Engineer: The target is large ribosomal subunit protein eL30 from Pentapetalae: MVAAKKTKKTHESINSRLALVMKSGKFTLGYKTVLESLRSNKGKLIIIANNCPPLRKSEIEYYAMLAKVGVHHYNGNNVDLGTACGKYFRVCCLSIIDAGDSDIIKSIPGDH

The starting antibody Fv, with heavy (HC) and light (LC) chains each numbered sequentially, is: VH: QVQLQQSGPRLVRPSQTLSLTCAISGDSISSTYTIWSWIRQSPSRGLEWLGRTFYHYHRFNDYAVSVKSRITVNPDTSRNQFTLQLNSVTPEDTALYYCARTSFTKGKFKHAFDYWGQGTLVTVSS VL: QSALTQPASVSGSPGQSITISCTGTSSDDGYKFEFSWYQQHPDKAPKVLLYEVNKRPSGVSSRFSGSKSGNTASLTISGLQAEDQADYHCSSLVNFVGWVFGGGTKLTVL

Predicted complex (target, then binder):
């Protein structure tokens, strides 16, 4: 087997940043706990899958705007987002409470 | 020019329902990115936010914890107005009632009531 | 009972600068205190002076300025004028539950 040395791009993907949050940070997954994180002012960034039901998406966007919390619309469905979080179940939305070692909050457009 | 015109009775008896109307001109109750609130003012409590109605693809209402068991805010899109209903009033609900608007830019919420109704003094007494 | 504490009254002479404070109770989660300020003359509805701590809407004099340190916001009125005699209210959005107002400050111009 020939191992090819490959030059990876130095730019970290959103999935990598999410994985680091899952490892070193604090978060919550799912519609009800996302709303609770906004209600209690704990959420710092909200991520929504592209197939989140419209009513839930609208509600999360509304409460995030009230709380002045950024919302990122993930380029993938709830299966893709669940996989990015290292889960075997679908994730329609999530809230990052503490990014830990990740720079995801600084790196993701939609804040400000 | 946005204007908010209030109407409703000024005297309500204890245990009855207080009902006030806020008619909107120069804007729409269904405008996206606007929030329509009721606020009251009394000497003992100062200004007190009561609740709001908001449209973002669906209608949402939020109410202050202190009154949420008794309050309803109802939009009326055909008349471009919204109402306050406060059930089971007591003399402590005597106050000057205002309706007010908040607007925000997409992605940033302004924390200010930029247009206010003229105020309606409601007295609750037996 | 208000979660924002303001002095009950302040006074100043024409031409002076005065400052009105507005202090929130401590929050376990460090809520972002986005303070706004309202001026209210007798028998009139409140009028917004400042939002987002220090931003003035169009038509509000630059004599009104705002600042924040921790949980305390300050409204400063420079070059005090007789028409500044009014009640002043601070407000903040606490969580997304709703707005909270201070108890109000009566400004007397001597």
């Amino acid at each position: 087997m020939v191992a090819a040395k490959k030059t990876k791009k130095t730019h970290e993907s959103i999935n990598s940043r999410l994985a680091l949050v899952m490892k070193s940070g604090k978060f919550t997954l799912g519609y009800k706990t996302v709303l609770e994180s906004l209600r209690s002012n704990k959420g710092k960034l909200i991520i929504i899958a592209n197939n989140c039901p419209p009513l839930r998406k609208s509600e999360i966007e509304y409460y995030a705007m009230l709380a002045k919390v950024g919302v990122h619309h993930y380029n993938g469905n709830n299966v893709d987002l669940g996989t990015a979080c290292g889960k075997y179940f679908r994730v329609c939305c999530l809230s990052i409470i503490d990014a830990g070692d990740s720079d995801i909050i600084k790196s993701i457009p939609g804040d400000h | 020019q946005v204007q908010l015109q209030q109407s409703g009775p000024r005297l309500v008896r204890p245990s009855q329902t207080l009902s006030l109307t806020c008619a909107i001109s120069g804007d729409s109750i269904s405008s996206t990115y606007t929030i329509w609130s009721w606020i009251r003012q009394s000497p003992s409590r100062g200004l007190e936010w009561l609740g709001r109605t908001f449209y973002h693809y669906h209608r949402f209402n939020d109410y202050a914890v202190s009154v949420k068991s008794r309050i309803t805010v109802n939009p009326d899109t055909s008349r471009n107005q919204f109402t306050l209903q406060l059930n089971s009033v007591t003399p402590e609900d005597t106050a000057l009632y205002y309706c007010a608007r908040t607007s925000f830019t997409k992605g940033k919420f302004k924390h200010a009531f930029d247009y206010w109704g003229q105020g309606t003094l409601v007295t609750v007494s037996s | 009972q208000s979660a924002l504490t303001q002095p009950a009254s302040v006074s100043g002479s024409p031409g002076q600068s005065i400052t009105i404070s507005c202090t929130g109770t401590s929050s376990d989660d460090g809520y972002k205190f986005e303070f706004s300020w309202y001026q209210q003359h007798p028998d009139k509805a409140p009028k917004v002076l400042l939002y987002e701590v220090n931003k003035r809407p169009s038509g509000v004099s630059s004599r009104f300025s705002g600042s924040k340190s921790g949980n305390t916001a300050s409204l400063t009125i420079s070059g005090l004028q007789a028409e500044d005699q009014a009640d002043y209210h601070c407000s903040s959005l606490v969580n997304f539950v709703g707005w909270v107002f201070g108890g109000g400050t009566k400004l007397t111009v001597l």

Analyst: Every structure and every effect on binding here is a computed prediction, not a measurement.

Engineer: If we make HC H58R in CDR-H2, do we lose affinity?

Analyst: Yes, predicted affinity falls. Arginine adds length and positive charge, but neither version docks reliably, so contacts cannot explain the loss.

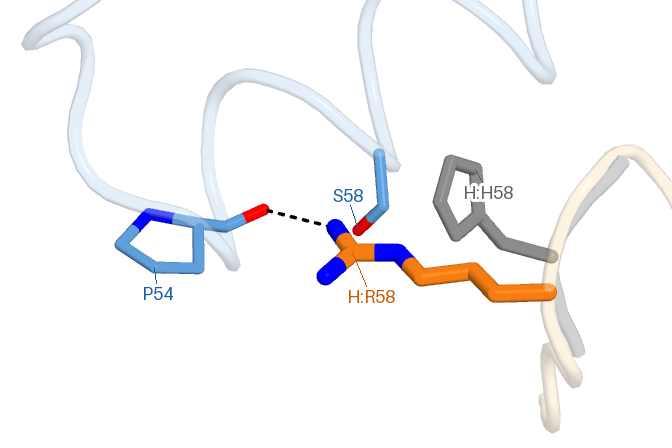
HC H58R is shown near target P54 and S58 (blue), old side chain gray and new orange, with the old binder laid onto the new pose. Each close-up shows one of several predicted models, with close polar atoms joined by dashes; only those that persist from model to model count as bonds in the text.

Engineer: Is LC L93V, in CDR-L3, bad news for binding?

Analyst: Yes, the prediction is bad news. Valine shortens a hydrophobic side chain, and the binder's placement stays uncertain. The starting design remains the current lead.

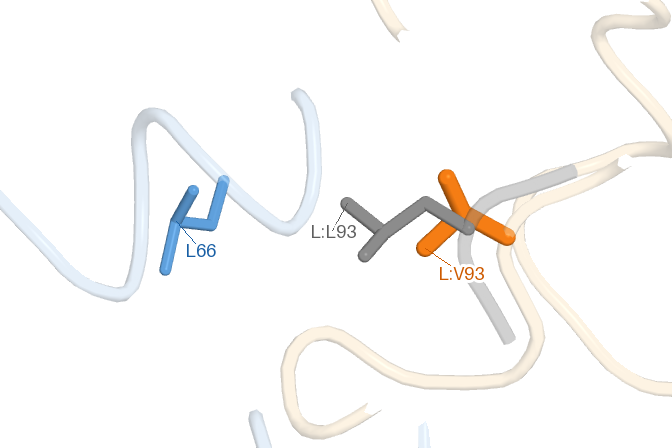
LC L93V is shown with target L66.

Engineer: What would you expect from HC F104N and F109K in CDR-H3, with LC E52P in CDR-L2 and F96Y in CDR-L3?

Analyst: Expect weaker binding, likely. The variant strips aromatic rings from CDR-H3 and an acid from CDR-L2, but without a dependable structure no single change can be blamed.

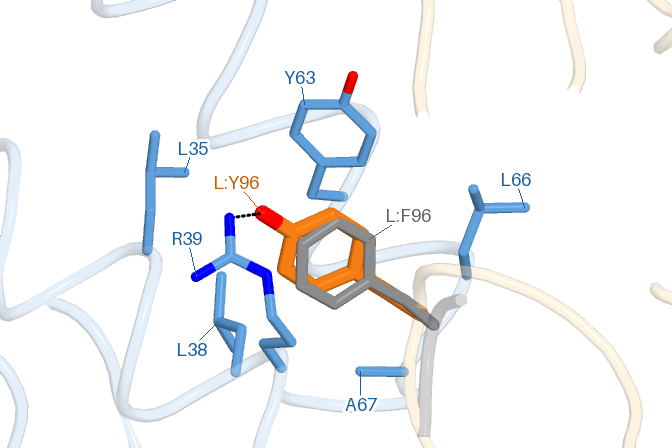
LC F96Y is shown with target residues including L35, R39 and Y63.

Engineer: If we combine HC F60H in CDR-H2 with LC E34W in CDR-L1, do we lose affinity?

Analyst: Yes, computed affinity falls. One ring becomes more polar and an acid becomes a bulky aromatic. Docking is still unresolved, so the cause is unclear.

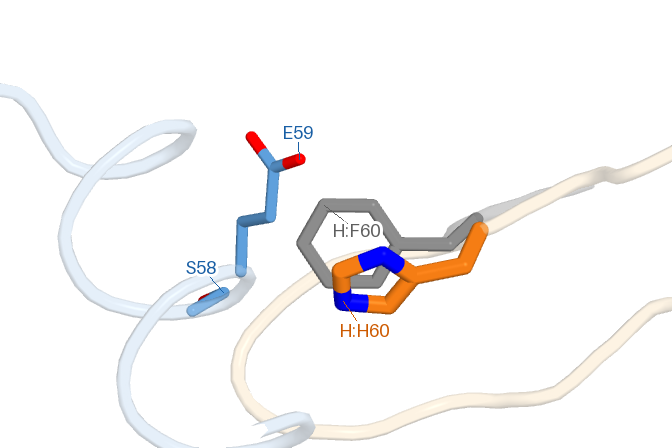
HC F60H is shown near target S58 and E59, with the old binder overlaid on the new pose.

Engineer: Is HC H111D, in CDR-H3, bad news?

Analyst: No, it's good news for predicted binding, and this variant becomes the current lead. The binder now has a credible placement, though the aspartate makes no lasting target contact. Its negative charge may suit nearby target K68, a loop lysine just past a helix.

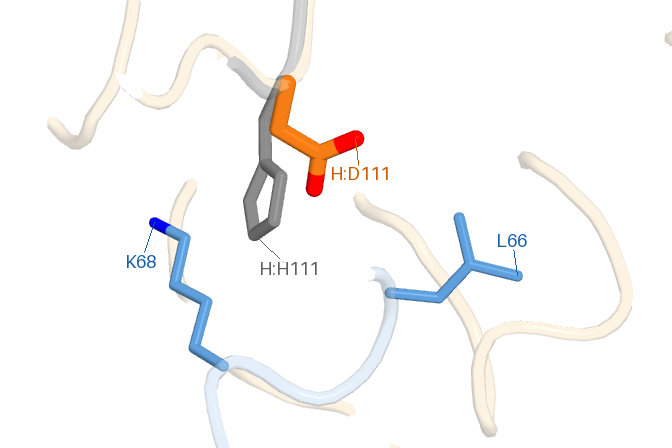
HC H111D is shown with target L66 and K68.

Engineer: What would you expect from adding LC G98L in CDR-L3?

Analyst: Expect weaker binding, likely. Neither residue holds a target contact, and the variant loses out although HC Y33 now rests against target M65. The loop may need glycine's flexibility or small size.

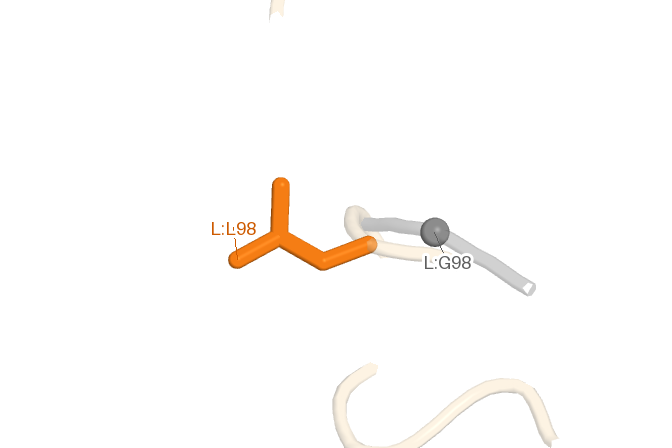
LC G98L is shown, with no target residue close enough to draw.

Engineer: If we make the neighboring change, LC V97L, do we lose affinity?

Analyst: No, predicted affinity is about the same. Neither side chain engages the target steadily. The LC G30 backbone gains a hydrogen bond to target N41 without evident benefit, and the current lead stays.

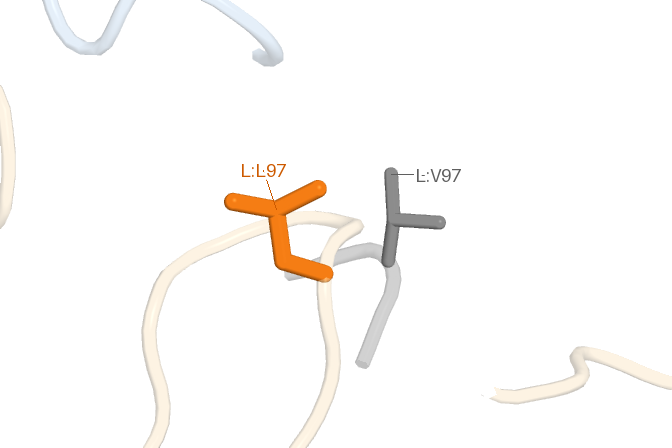
LC V97L is shown, with no target residue within drawing range.

Engineer: Is HC F54Y, in CDR-H2, bad news?

Analyst: Yes, very bad news: modelled binding is far weaker. The phenylalanine lies against Y62 and M65 on a target helix, whereas with tyrosine the binder no longer docks convincingly. There may be no room for the added hydroxyl.

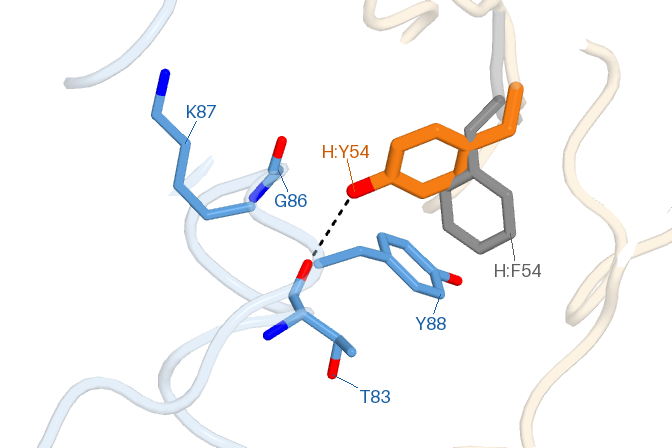
HC F54Y is shown near target T83, G86, K87 and Y88, with the old binder overlaid on the new pose.

Engineer: What would you expect from LC Y31Q in CDR-L1?

Analyst: Expect roughly unchanged binding. The tyrosine only grazes target loop residue N41, and glutamine makes no persistent contact, so the ring seems to contribute little. The change is not kept.

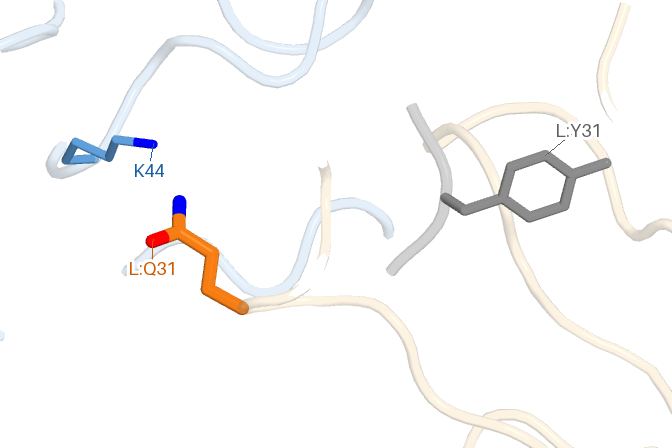
LC Y31Q is shown near target K44, with the old binder overlaid on the new pose.

Engineer: If we make HC F54A, do we lose affinity?

Analyst: No, we gain predicted affinity, and this becomes the current lead. Alanine gives up target M65 but still touches Y62. HC H56 now also meets target Y62, and HC H58 hydrogen-bonds to target S58, while HC D62 loses its hydrogen bond to target Y62. Together with the tyrosine result, this suggests a crowded spot where a small residue lets its neighbors settle against the helix.

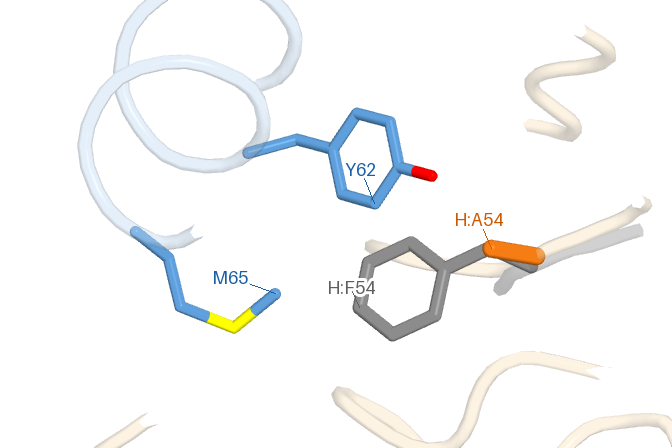
HC F54A is shown with target Y62 and M65.

Engineer: Is adding HC T105R in CDR-H3 together with LC Y31L bad news?

Analyst: No, the prediction is good news, and both join the current lead. HC position 105 has no stable target contact before or after. LC L31 brushes target N41, which the tyrosine no longer did in the preceding lead. That hardly explains the gain, and neither change can take sole credit.

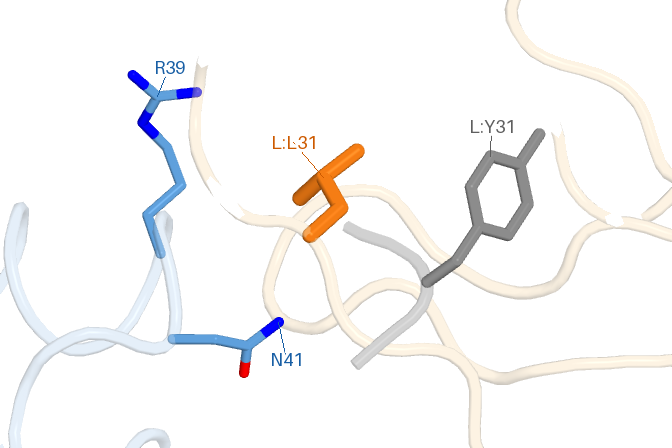
LC Y31L is shown near target R39 and N41, with the old binder overlaid on the new pose.

Engineer: What would you expect from HC Y57R in CDR-H2?

Analyst: Expect roughly unchanged binding. The tyrosine only skims target S58 and E61. Arginine ends up near target K57, whose like charge may cancel any attraction to E61. The current lead stays.

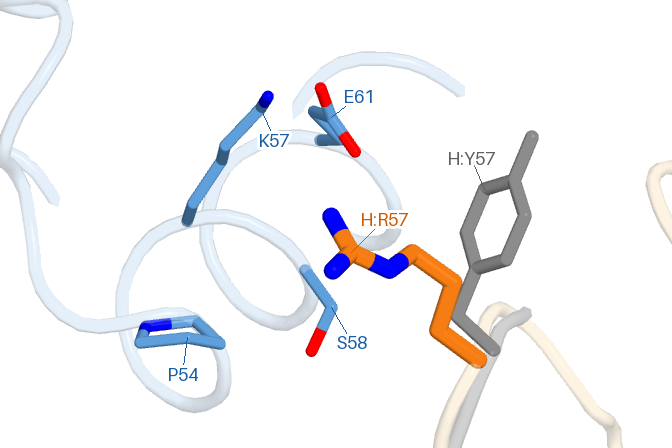
HC Y57R is shown with target P54, K57, S58 and E61.

Engineer: If we make HC Y57K and H58R with LC N95I and V97L, do we lose affinity?

Analyst: No, computed affinity rises, and all four enter the current lead. In CDR-H2, HC K57 forms a salt bridge with target E61. HC R58 keeps histidine's contact with target L55 and hydrogen bond to S58, while adding packing against S58 and a hydrogen bond to the L55 backbone.

In CDR-L3, LC N95 hydrogen-bonded to the target L38 backbone and touched A67. Isoleucine trades that bond for a largely hydrophobic patch formed by target L38, R39, Y63, L66 and A67, which suits its branched, nonpolar side chain. LC L97 still has no steady partner.

Elsewhere, HC H56 gains target M65 but loses its S58 contact and E61 hydrogen bond. HC D62 regains its bond to target Y62 but loses packing with Y63, and HC F104 reaches target K68. The credit cannot be divided, and H58R alone hurt the starting design, so context may matter.

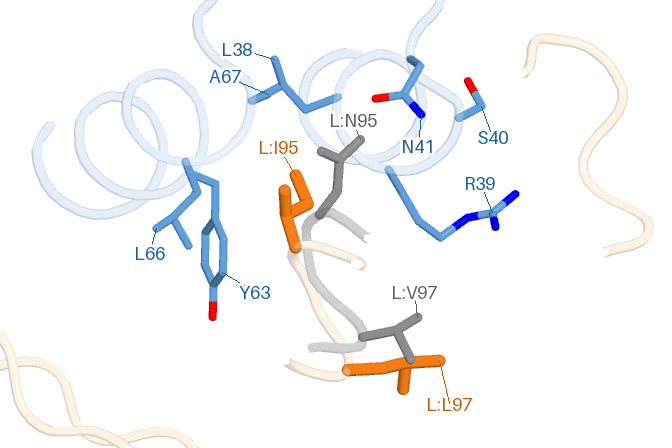
LC N95I and V97L are shown with target residues including L38, R39, Y63, L66 and A67.

Engineer: Is combining HC Y33K in CDR-H1, HC K57S, HC F104G and LC I95N bad news?

Analyst: Yes, predicted binding is far weaker. HC position 33 loses target M65, position 57 loses its bridge to target E61, and position 104 loses target M65, L66 and K68. LC N95 makes only glancing contacts where isoleucine fitted closely.

The binder also shifts: HC I35 and LC L93 leave target L66, and HC K110 leaves target K68. A new hydrogen bond from LC K32 to the target A67 backbone does not compensate. Lost hydrophobic coverage is a plausible cause, though no change is isolated.

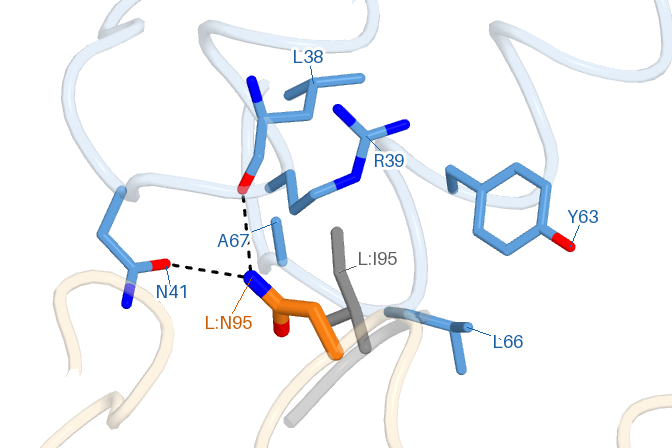
LC I95N is shown with target L38, R39, N41, Y63, L66 and A67.

Engineer: What would you expect from HC F104V alone?

Analyst: Expect much weaker binding, likely. Phenylalanine spans target M65, L66 and K68 at the helix end, while valine scarcely reaches M65. HC F109 replaces HC K110 against target K68. Hydrophobicity alone seems insufficient here without the ring's reach.

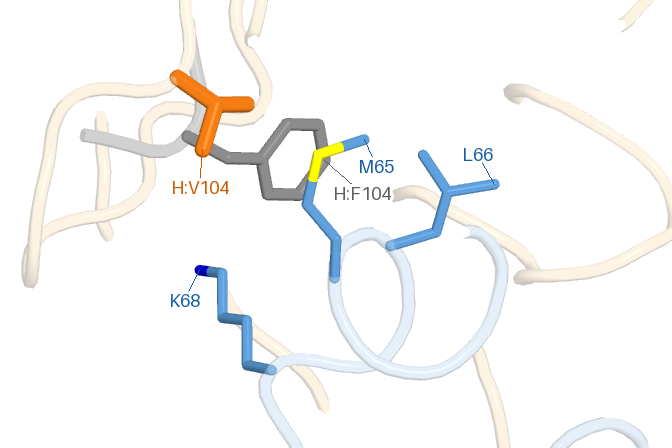
HC F104V is shown with target M65, L66 and K68.

Engineer: If we make HC F60Y, do we lose affinity?

Analyst: Yes, predicted affinity falls sharply. Phenylalanine sits against target S58, E59 and Y62. Tyrosine keeps the latter two contacts and hydrogen-bonds to S58 and the backbone of S58 and E59, but its neighbors rearrange. HC H56 and K57 gain contacts with target S58 while losing their packing against M65 and E61 respectively, and HC R58 loses its bond to the target L55 backbone. Accommodating the hydroxyl may cost more than its hydrogen bonds return.

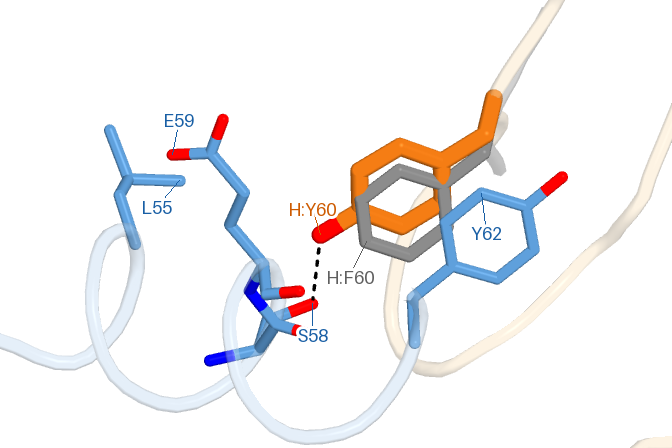
HC F60Y is shown with target L55, S58, E59 and Y62.

Engineer: Which design is best overall?

Analyst: The one carrying HC F54A, Y57K, H58R, T105R and H111D with LC Y31L, N95I and V97L. It is predicted to bind far better than the start, with a confidently modelled interface: VH: QVQLQQSGPRLVRPSQTLSLTCAISGDSISSTYTIWSWIRQSPSRGLEWLGRTAYHKRRFNDYAVSVKSRITVNPDTSRNQFTLQLNSVTPEDTALYYCARTSFRKGKFKDAFDYWGQGTLVTVSS VL: QSALTQPASVSGSPGQSITISCTGTSSDDGLKFEFSWYQQHPDKAPKVLLYEVNKRPSGVSSRFSGSKSGNTASLTISGLQAEDQADYHCSSLVIFLGWVFGGGTKLTVL

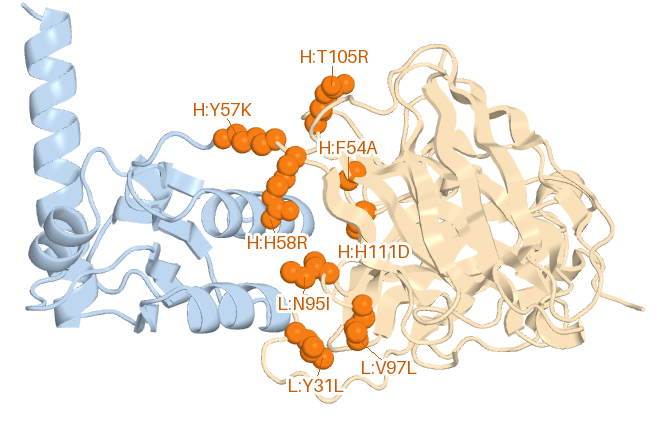
The whole final complex is shown with the target pale blue, the binder pale orange and side chains that differ from the start as orange spheres.

Engineer: What does this target want from a binder?

Analyst: The predictions favor hydrophobic coverage of its helices. That means a large ring at HC 104 over target M65 and L66, supported by HC Y33, HC I35 and LC L93, and nonpolar LC I95 and F96 around target L35, L38 and Y63.

Along target L55 to Y62, they favor a small residue at HC 54 and phenylalanine at HC 60. The best design also has basic HC K57 paired with target E61, HC R58 hydrogen-bonded to target L55 and S58, and HC R52 and framework D62 bonded to target Y62.

Around target K68, they favor acids: HC D111, LC E34 and LC E52 all form salt bridges with it in the final model.

They argue against tyrosine at HC 54 or 60, a smaller side chain at HC 104 and leucine at LC 98. Extra hydrogen bonds appear to be a poor trade when they disturb the surrounding fit.